# A nanobody against an Activator of Hsp90 ATPase homologue

The target was the Activator of Hsp90 ATPase homologue 1/2-like C-terminal domain-containing protein from Bacteroidota.

Target sequence: MQRENKTVVPEIITIRLFNHPINQVFNAWADPQLLAQWWGPKGFSNTFHEFDFTAGGEWKFTMHAPDGTDYFNECRFVEIKSPDKIVLEHIEPIHTFTVTATFEELNKSTRLSFSMQFDLLSEYEKLHHFIAAANEENFDRLEYVLQHQK

Starting nanobody, numbered sequentially rather than by an antibody scheme: QVQLQESGGGLVQAGGSLRLSCAASERTSDLVAMGWFRQGPGKEREFAAAIASRDGSTYYADSVKGRFTISRDNDKNTVYLQMNSLKPDDTAVYYCAADKIDLGIYIYNPDLWEYWGQGTQVTVSS

Predicted starting complex, target first:
Amino acid sequence: MQRENKTVVPEIITIRLFNHPINQVFNAWADPQLLAQWWGPKGFSNTFHEFDFTAGGEWKFTMHAPDGTDYFNECRFVEIKSPDKIVLEHIEPIHTFTVTATFEELNKSTRLSFSMQFDLLSEYEKLHHFIAAANEENFDRLEYVLQHQK
Amino acid sequence: QVQLQESGGGLVQAGGSLRLSCAASERTSDLVAMGWFRQGPGKEREFAAAIASRDGSTYYADSVKGRFTISRDNDKNTVYLQMNSLKPDDTAVYYCAADKIDLGIYIYNPDLWEYWGQGTQVTVSS
Repeated sequence: MQRENKTVVPEIITIRLFNHPINQVFNAWADPQLLAQWWGPKGFSNTFHEFDFTAGGEWKFTMHAPDGTDYFNECRFVEIKSPDKIVLEHIEPIHTFTVTATFEELNKSTRLSFSMQFDLLSEYEKLHHFIAAANEENFDRLEYVLQHQK
Repeated sequence: QVQLQESGGGLVQAGGSLRLSCAASERTSDLVAMGWFRQGPGKEREFAAAIASRDGSTYYADSVKGRFTISRDNDKNTVYLQMNSLKPDDTAVYYCAADKIDLGIYIYNPDLWEYWGQGTQVTVSS
């Protein structure tokens, strides 16, 4: 029996509630000194080469893995609507995806909805569970940064 | 099903060089990533080096940077690991690995690589 084709939406959505005001959470993305501290899964660090936080601006950085392996990344900001929304495209290196971060203020807290939409279904199917777990680690690091802001 | 066969291992004195080869049963241009992991005595398998098919980008763990060079010959469906300035700590079974999916920053994680060779022993004597 021939199987029917399945359509899988190549999107990973991570939702987090931070007990911090929306402008503080948004600033953790806008300020390169903060962003470099929390971007990436546990054990990674960052060196920013370019960070132009405007629509059309470039973000070029190297991620340093725990074993010292370096991963050069090139992104471009597509839309920045402070304090509600950031859209960026991951352009380099070898796979592309679009990130949409939306920020909603709920009383004194901020709900972040973080969407990664992949161009290639095969990359999504291989990696989505692993990336979803990595995103949770990434936002635990964001929470740590927010808690220790001065 | 992709099959990988390593060769070039052996015994070498510290400071010496070896070149490992990994022949693939499919075109290396159809393999998005190819790389080398190693497992020393009493250690877990760890990432050493990789090369991406799309743009030829190379990746190296700190422990091998500057001493090892990964390269690819698509005409021969073969990936090479040139190992220079070898140290006793480089003693390990070296495994070739490949995958048809872009692993991004997760190249270091052996659990994500689908295709593996049988391994070739490299022994570096002092």

All structures and binding effects here were computed, so read them as predictions, not measurements.

## CDR2 and the far end of CDR3

The first mutant combined p.Tyr59Arg and p.Tyr108Arg, and predicted affinity fell far below that of its parent, the starting nanobody. Arg59 lay against target Thr69 and Tyr71, as the tyrosine had. Position 108 traded packing on target Phe44 for a salt bridge to Asp67 and a hydrogen bond to Thr69. Meanwhile, binder Phe47 and Tyr60 lost target Thr69, and binder Lys65 lost its salt bridge to target Asp70. These losses may have outweighed the new bonds, though neither swap could be blamed alone.

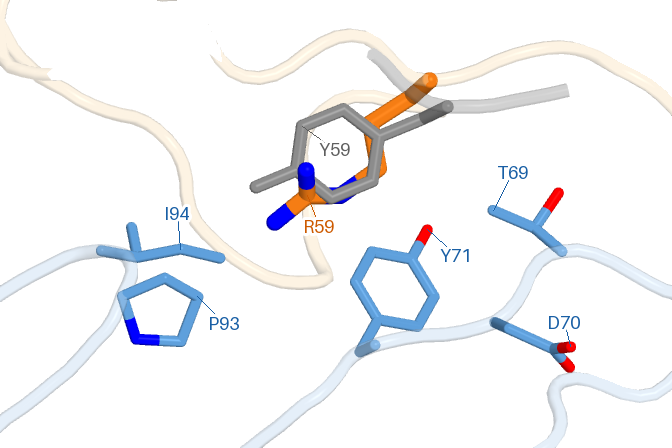
The p.Tyr59Arg swap, with the old side chain gray, the new one orange, and target residues including Thr69 and Tyr71 blue. Dashes in these pictures mark polar contacts in a single prediction; the text follows the consensus of the predictions, so the two can differ.

With p.Ala52Ile in CDR2, predicted affinity hardly moved. Alanine had rested on target Ile94, whereas the larger isoleucine found no lasting partner. Nearby contacts were reshuffled without evident benefit, and the parent was kept.

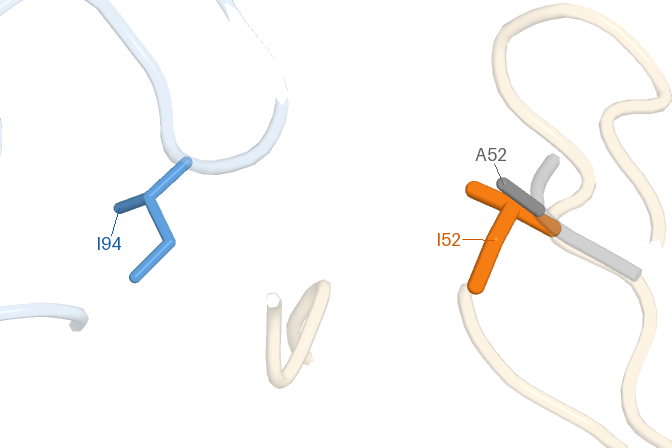
The p.Ala52Ile swap beside target Ile94.

Pairing p.Asn109Thr with p.Leu112Met in CDR3 lowered predicted affinity. Asn109 had only grazed target Phe130, while Leu112 had packed against that ring and hydrogen-bonded through its backbone to target Lys126. The mutant was modelled in a different pose, with Thr109 free and Met112 meeting target Ile15 and Arg111, so the decline could not be traced to one contact. Both swaps were dropped.

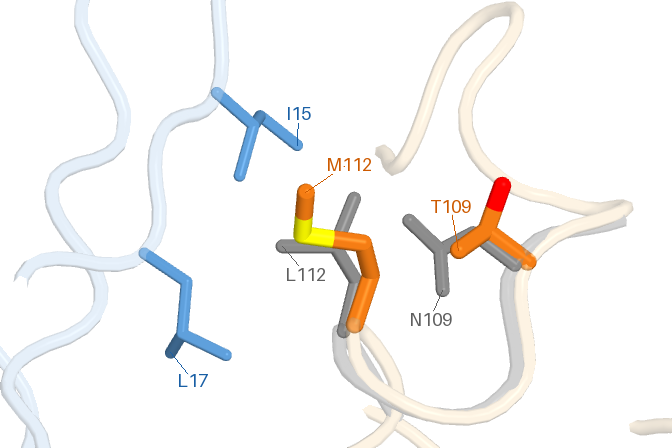
The p.Leu112Met and p.Asn109Thr swaps with target Ile15 and Leu17, the old binder overlaid on the new pose.

Predicted affinity fell steeply with p.Tyr59Leu. The parent's tyrosine had lain against Thr69 and Tyr71 on a target strand, and the mutant could not be placed reliably. Leucine is hydrophobic but lacks a broad, flat ring, which suggested that shape mattered here. Tyr59 stayed.

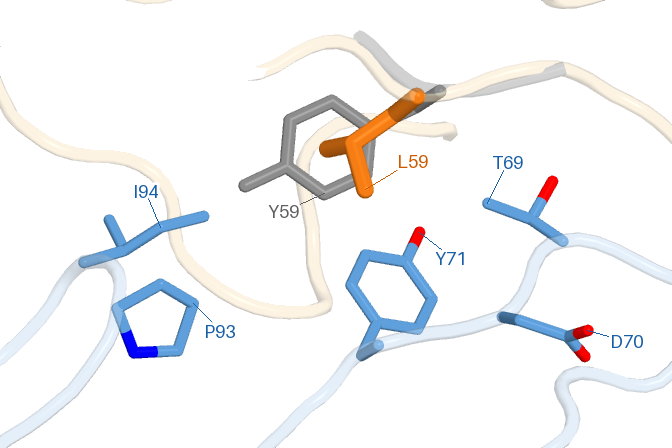
The p.Tyr59Leu swap near target Thr69, Asp70 and Tyr71.

The CDR3 swap p.Glu114Ile left predicted affinity about level and was not adopted. Glutamate had made marginal contact with target Lys126. Isoleucine met target Glu104, Leu106 and Arg111 in another pose, which said little about the original site.

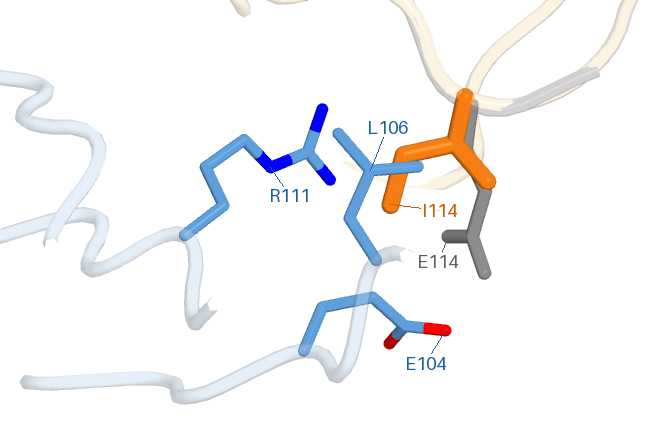
The p.Glu114Ile swap with target Glu104, Leu106 and Arg111, the old binder overlaid on the new pose.

## CDR3 at the target's Lys126 helix and His95 loop

Introducing p.Leu103Glu caused a large fall in predicted affinity. Leucine had packed on target Lys126, and although glutamate might seem a natural partner for lysine, no dependable pose emerged. Nonpolar contact with the lysine's long hydrocarbon stem may have mattered more than charge pairing. The parent kept Leu103.

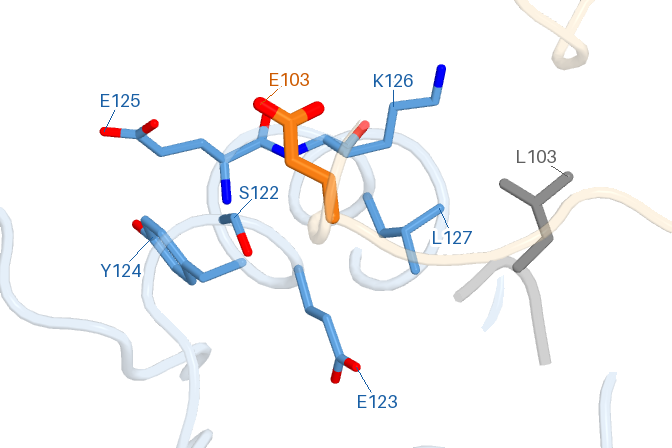
The p.Leu103Glu mutant overlaid on the parent's pose, beside target Ser122 through Leu127.

Predicted affinity rose with p.Ile101Val, and this mutant became the parent. Valine, one carbon smaller, preserved the packing on target Ser122, Glu123 and Lys126, while binder Gly104 gained a backbone hydrogen bond to target His95. The smaller branched side chain perhaps let CDR3 settle more closely.

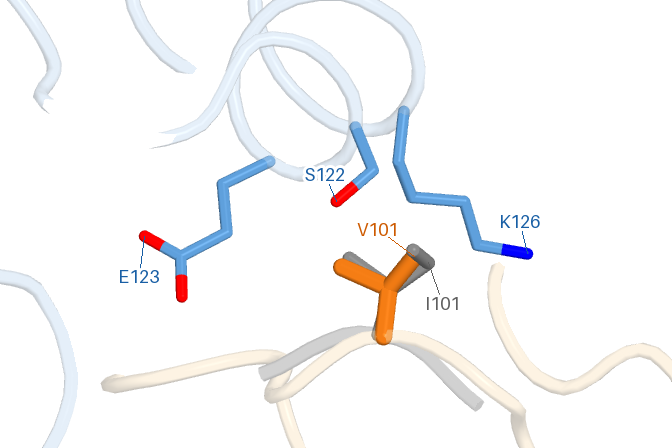
The p.Ile101Val swap against target Ser122, Glu123 and Lys126.

On this new parent, p.Asp102Asn made no appreciable difference to predicted affinity and was set aside. Aspartate had packed on target Ile94 and made a backbone hydrogen bond to His95. Neutral asparagine packed on both, but that bond and the one from binder Gly104 disappeared. The negative charge appeared dispensable.

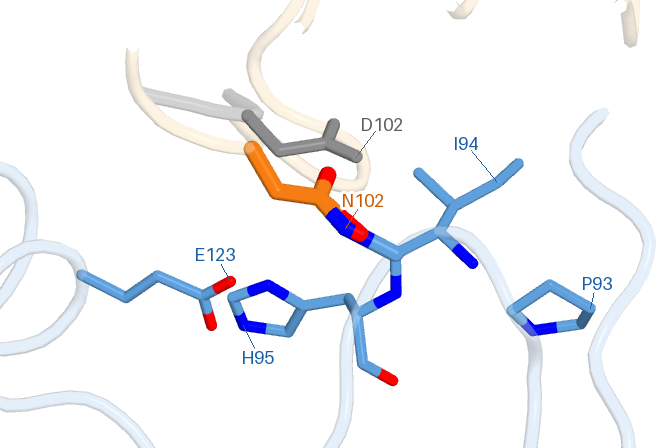
The p.Asp102Asn swap among target Pro93, Ile94, His95 and Glu123.

Lengthening the side chain with p.Asp102Glu also left predicted affinity steady. Glutamate retained the charge and leaned on target Ile94 and His95, without aspartate's backbone bond. The extra reach brought no apparent advantage, so the parent stood.

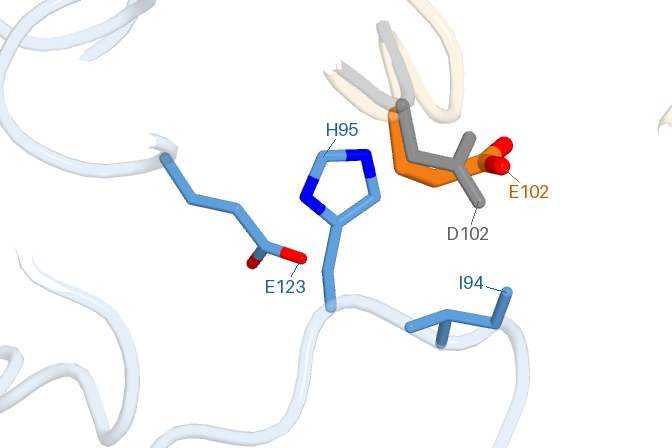
The p.Asp102Glu swap near target Ile94, His95 and Glu123.

When p.Asp102Asn was combined with p.Leu112Gly, predicted affinity rose, and both swaps entered the parent. Asn102 now hydrogen-bonded to the backbone of target Pro93, replacing aspartate's contacts with Ile94 and His95. Gly112 gave up leucine's packing on target Leu127 and Phe130 but kept the backbone bond to Lys126, and binder Tyr106 gained contact with Phe130. Because p.Asp102Asn alone had been neutral, the gain seemed to require Gly112, by itself or together with Asn102. Removing leucine may have made room for the two aromatic rings to meet.

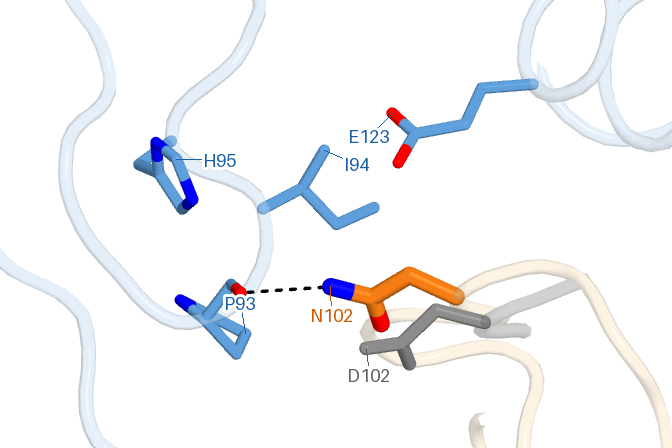
The p.Asp102Asn swap of the double mutant, with target Pro93, Ile94, His95 and Glu123.

## The CDR2 side of the interface

After p.Ser57Ile, predicted affinity was essentially unchanged. Neither side chain engaged the target consistently, so the added hydrophobic surface probably had nothing to cover. Ser57 remained.

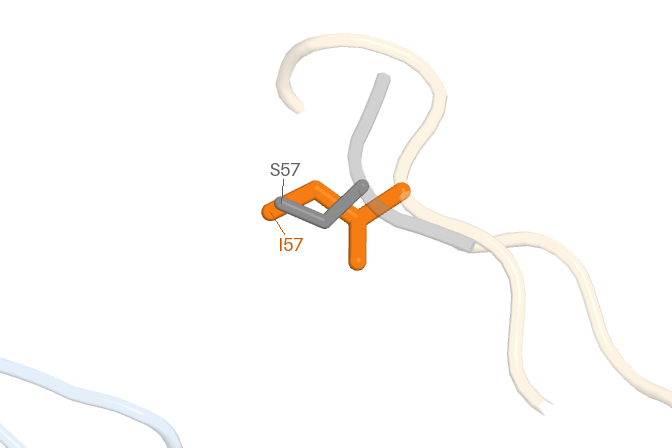
The p.Ser57Ile swap, with no target residue near enough to draw.

Together, p.Arg54Lys and p.Tyr59Arg sent predicted affinity sharply down and were discarded. In the parent, Arg54 had formed a salt bridge with target Glu92, and Tyr59 had covered target Thr69 and Tyr71. The mutant's placement was uncertain. Lysine preserved the charge at 54, and every mutant lacking Tyr59 had fared badly, making the lost ring the likelier cause without clearing Lys54.

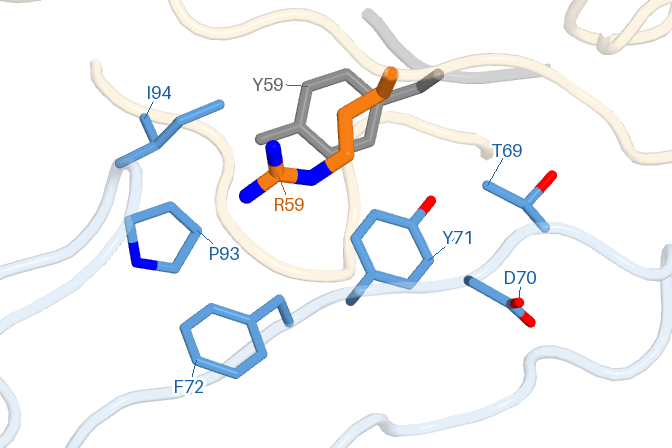
The p.Tyr59Arg swap with target Thr69 through Phe72, Pro93 and Ile94.

## The middle of CDR3

A large fall in predicted affinity followed p.Asn102Val, so asparagine was retained. Its hydrogen bond to the backbone of target Pro93 was one that a valine side chain could not make, and no convincing complex was found. Since aspartate, glutamate and asparagine had all been tolerated, the position seemed to need polarity, or to dislike branching next to the backbone.

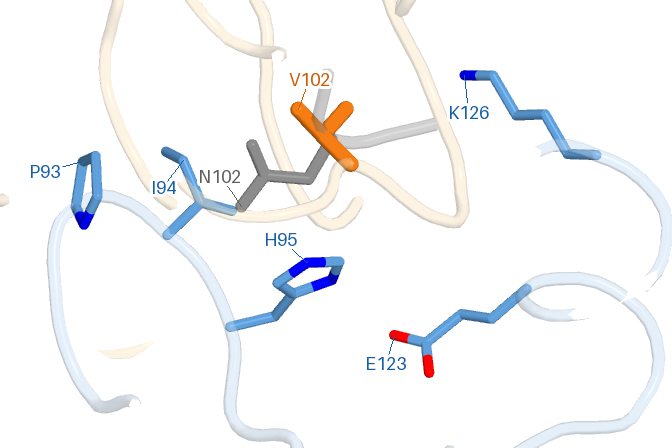
The p.Asn102Val swap near target Pro93, Ile94 and His95.

Adding a methyl group through p.Gly104Ala cut predicted affinity severely. Glycine had only brushed target Tyr71, Pro93 and Ile94, yet alanine left the binder without a reliable pose. The loop may have lacked room for a side chain or needed backbone angles that favor glycine. The parent was unchanged.

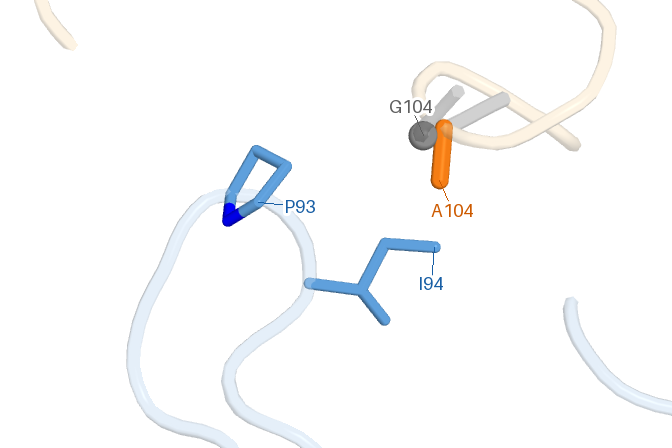
The p.Gly104Ala mutant overlaid on the parent's pose, beside target Pro93 and Ile94.

With p.Ile107Met, predicted affinity rose, and the swap was carried forward. Isoleucine had packed on target Tyr71, which methionine merely skimmed. Elsewhere, binder Ala61 gained contact with target Asp67, and binder Asn102 exchanged its bond to target Pro93 for a backbone bond to His95. Flexible, unbranched methionine may have eased the overall fit, but its own contacts did not explain the gain.

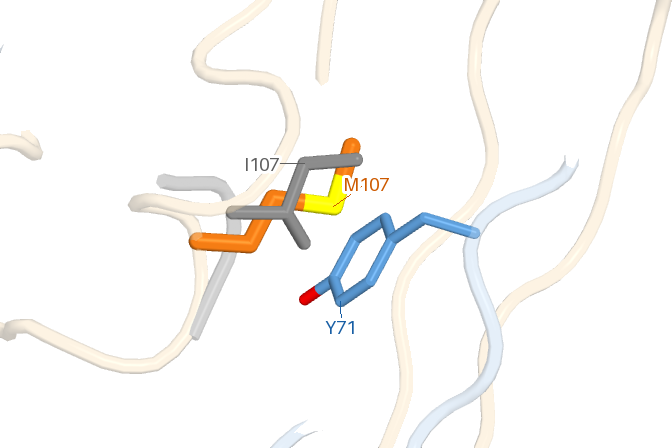
The p.Ile107Met swap beside target Tyr71.

The p.Gly104Ser mutant fell far below that parent in predicted affinity and was dropped. Glycine had lightly touched target Tyr71, Ile94 and His95, whereas serine gave no trustworthy placement. Both a polar and a nonpolar small side chain had now been costly, pointing to space or backbone geometry as the constraint.

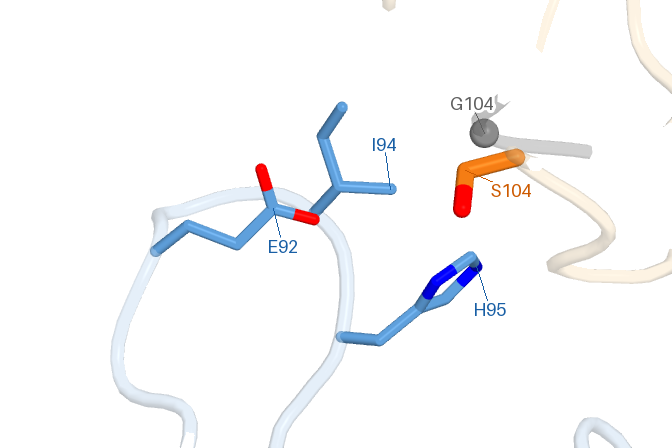
The p.Gly104Ser mutant overlaid on the parent's pose, with target Glu92, Ile94 and His95.

## The whole interface

The best design carried p.Ile101Val, p.Asp102Asn, p.Ile107Met and p.Leu112Gly. Its predicted affinity stood far above that of the starting nanobody, and its interface was modelled with confidence.

Final sequence: QVQLQESGGGLVQAGGSLRLSCAASERTSDLVAMGWFRQGPGKEREFAAAIASRDGSTYYADSVKGRFTISRDNDKNTVYLQMNSLKPDDTAVYYCAADKVNLGIYMYNPDGWEYWGQGTQVTVSS

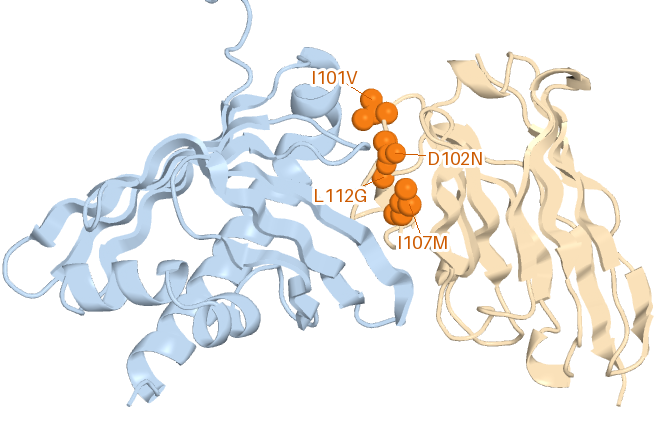
The final complex, with the target pale blue, the binder pale orange and side chains that differ from the start as orange spheres.

Along target Asp67 to Tyr71, the predictions favored an aromatic binder Tyr59. The framework supported it through backbone hydrogen bonds from Tyr60 and Asp62 and a salt bridge from Lys65 to target Asp70. In CDR3, Ile105 covered target Pro41, Phe44, Met63 and Tyr71, and binder Tyr106 met target Phe130, Ile131 and Ala134. These framework residues, Ile105 and Tyr106 were never swapped, so their importance was inferred from contacts alone.

Around target Lys126, the favored binder offered a compact Val101, a nonpolar Leu103, a salt bridge from the untested Asp99 and a backbone bond from Gly112. The predictions also favored a polar residue at binder position 102, facing target Ile94 and His95, with glycine at 104 and methionine over isoleucine at 107. They gave no reward for extra hydrophobic bulk at 52 or 57, and they argued against replacing Tyr59, placing valine at 102 or glutamate at 103, or adding even a small side chain at 104.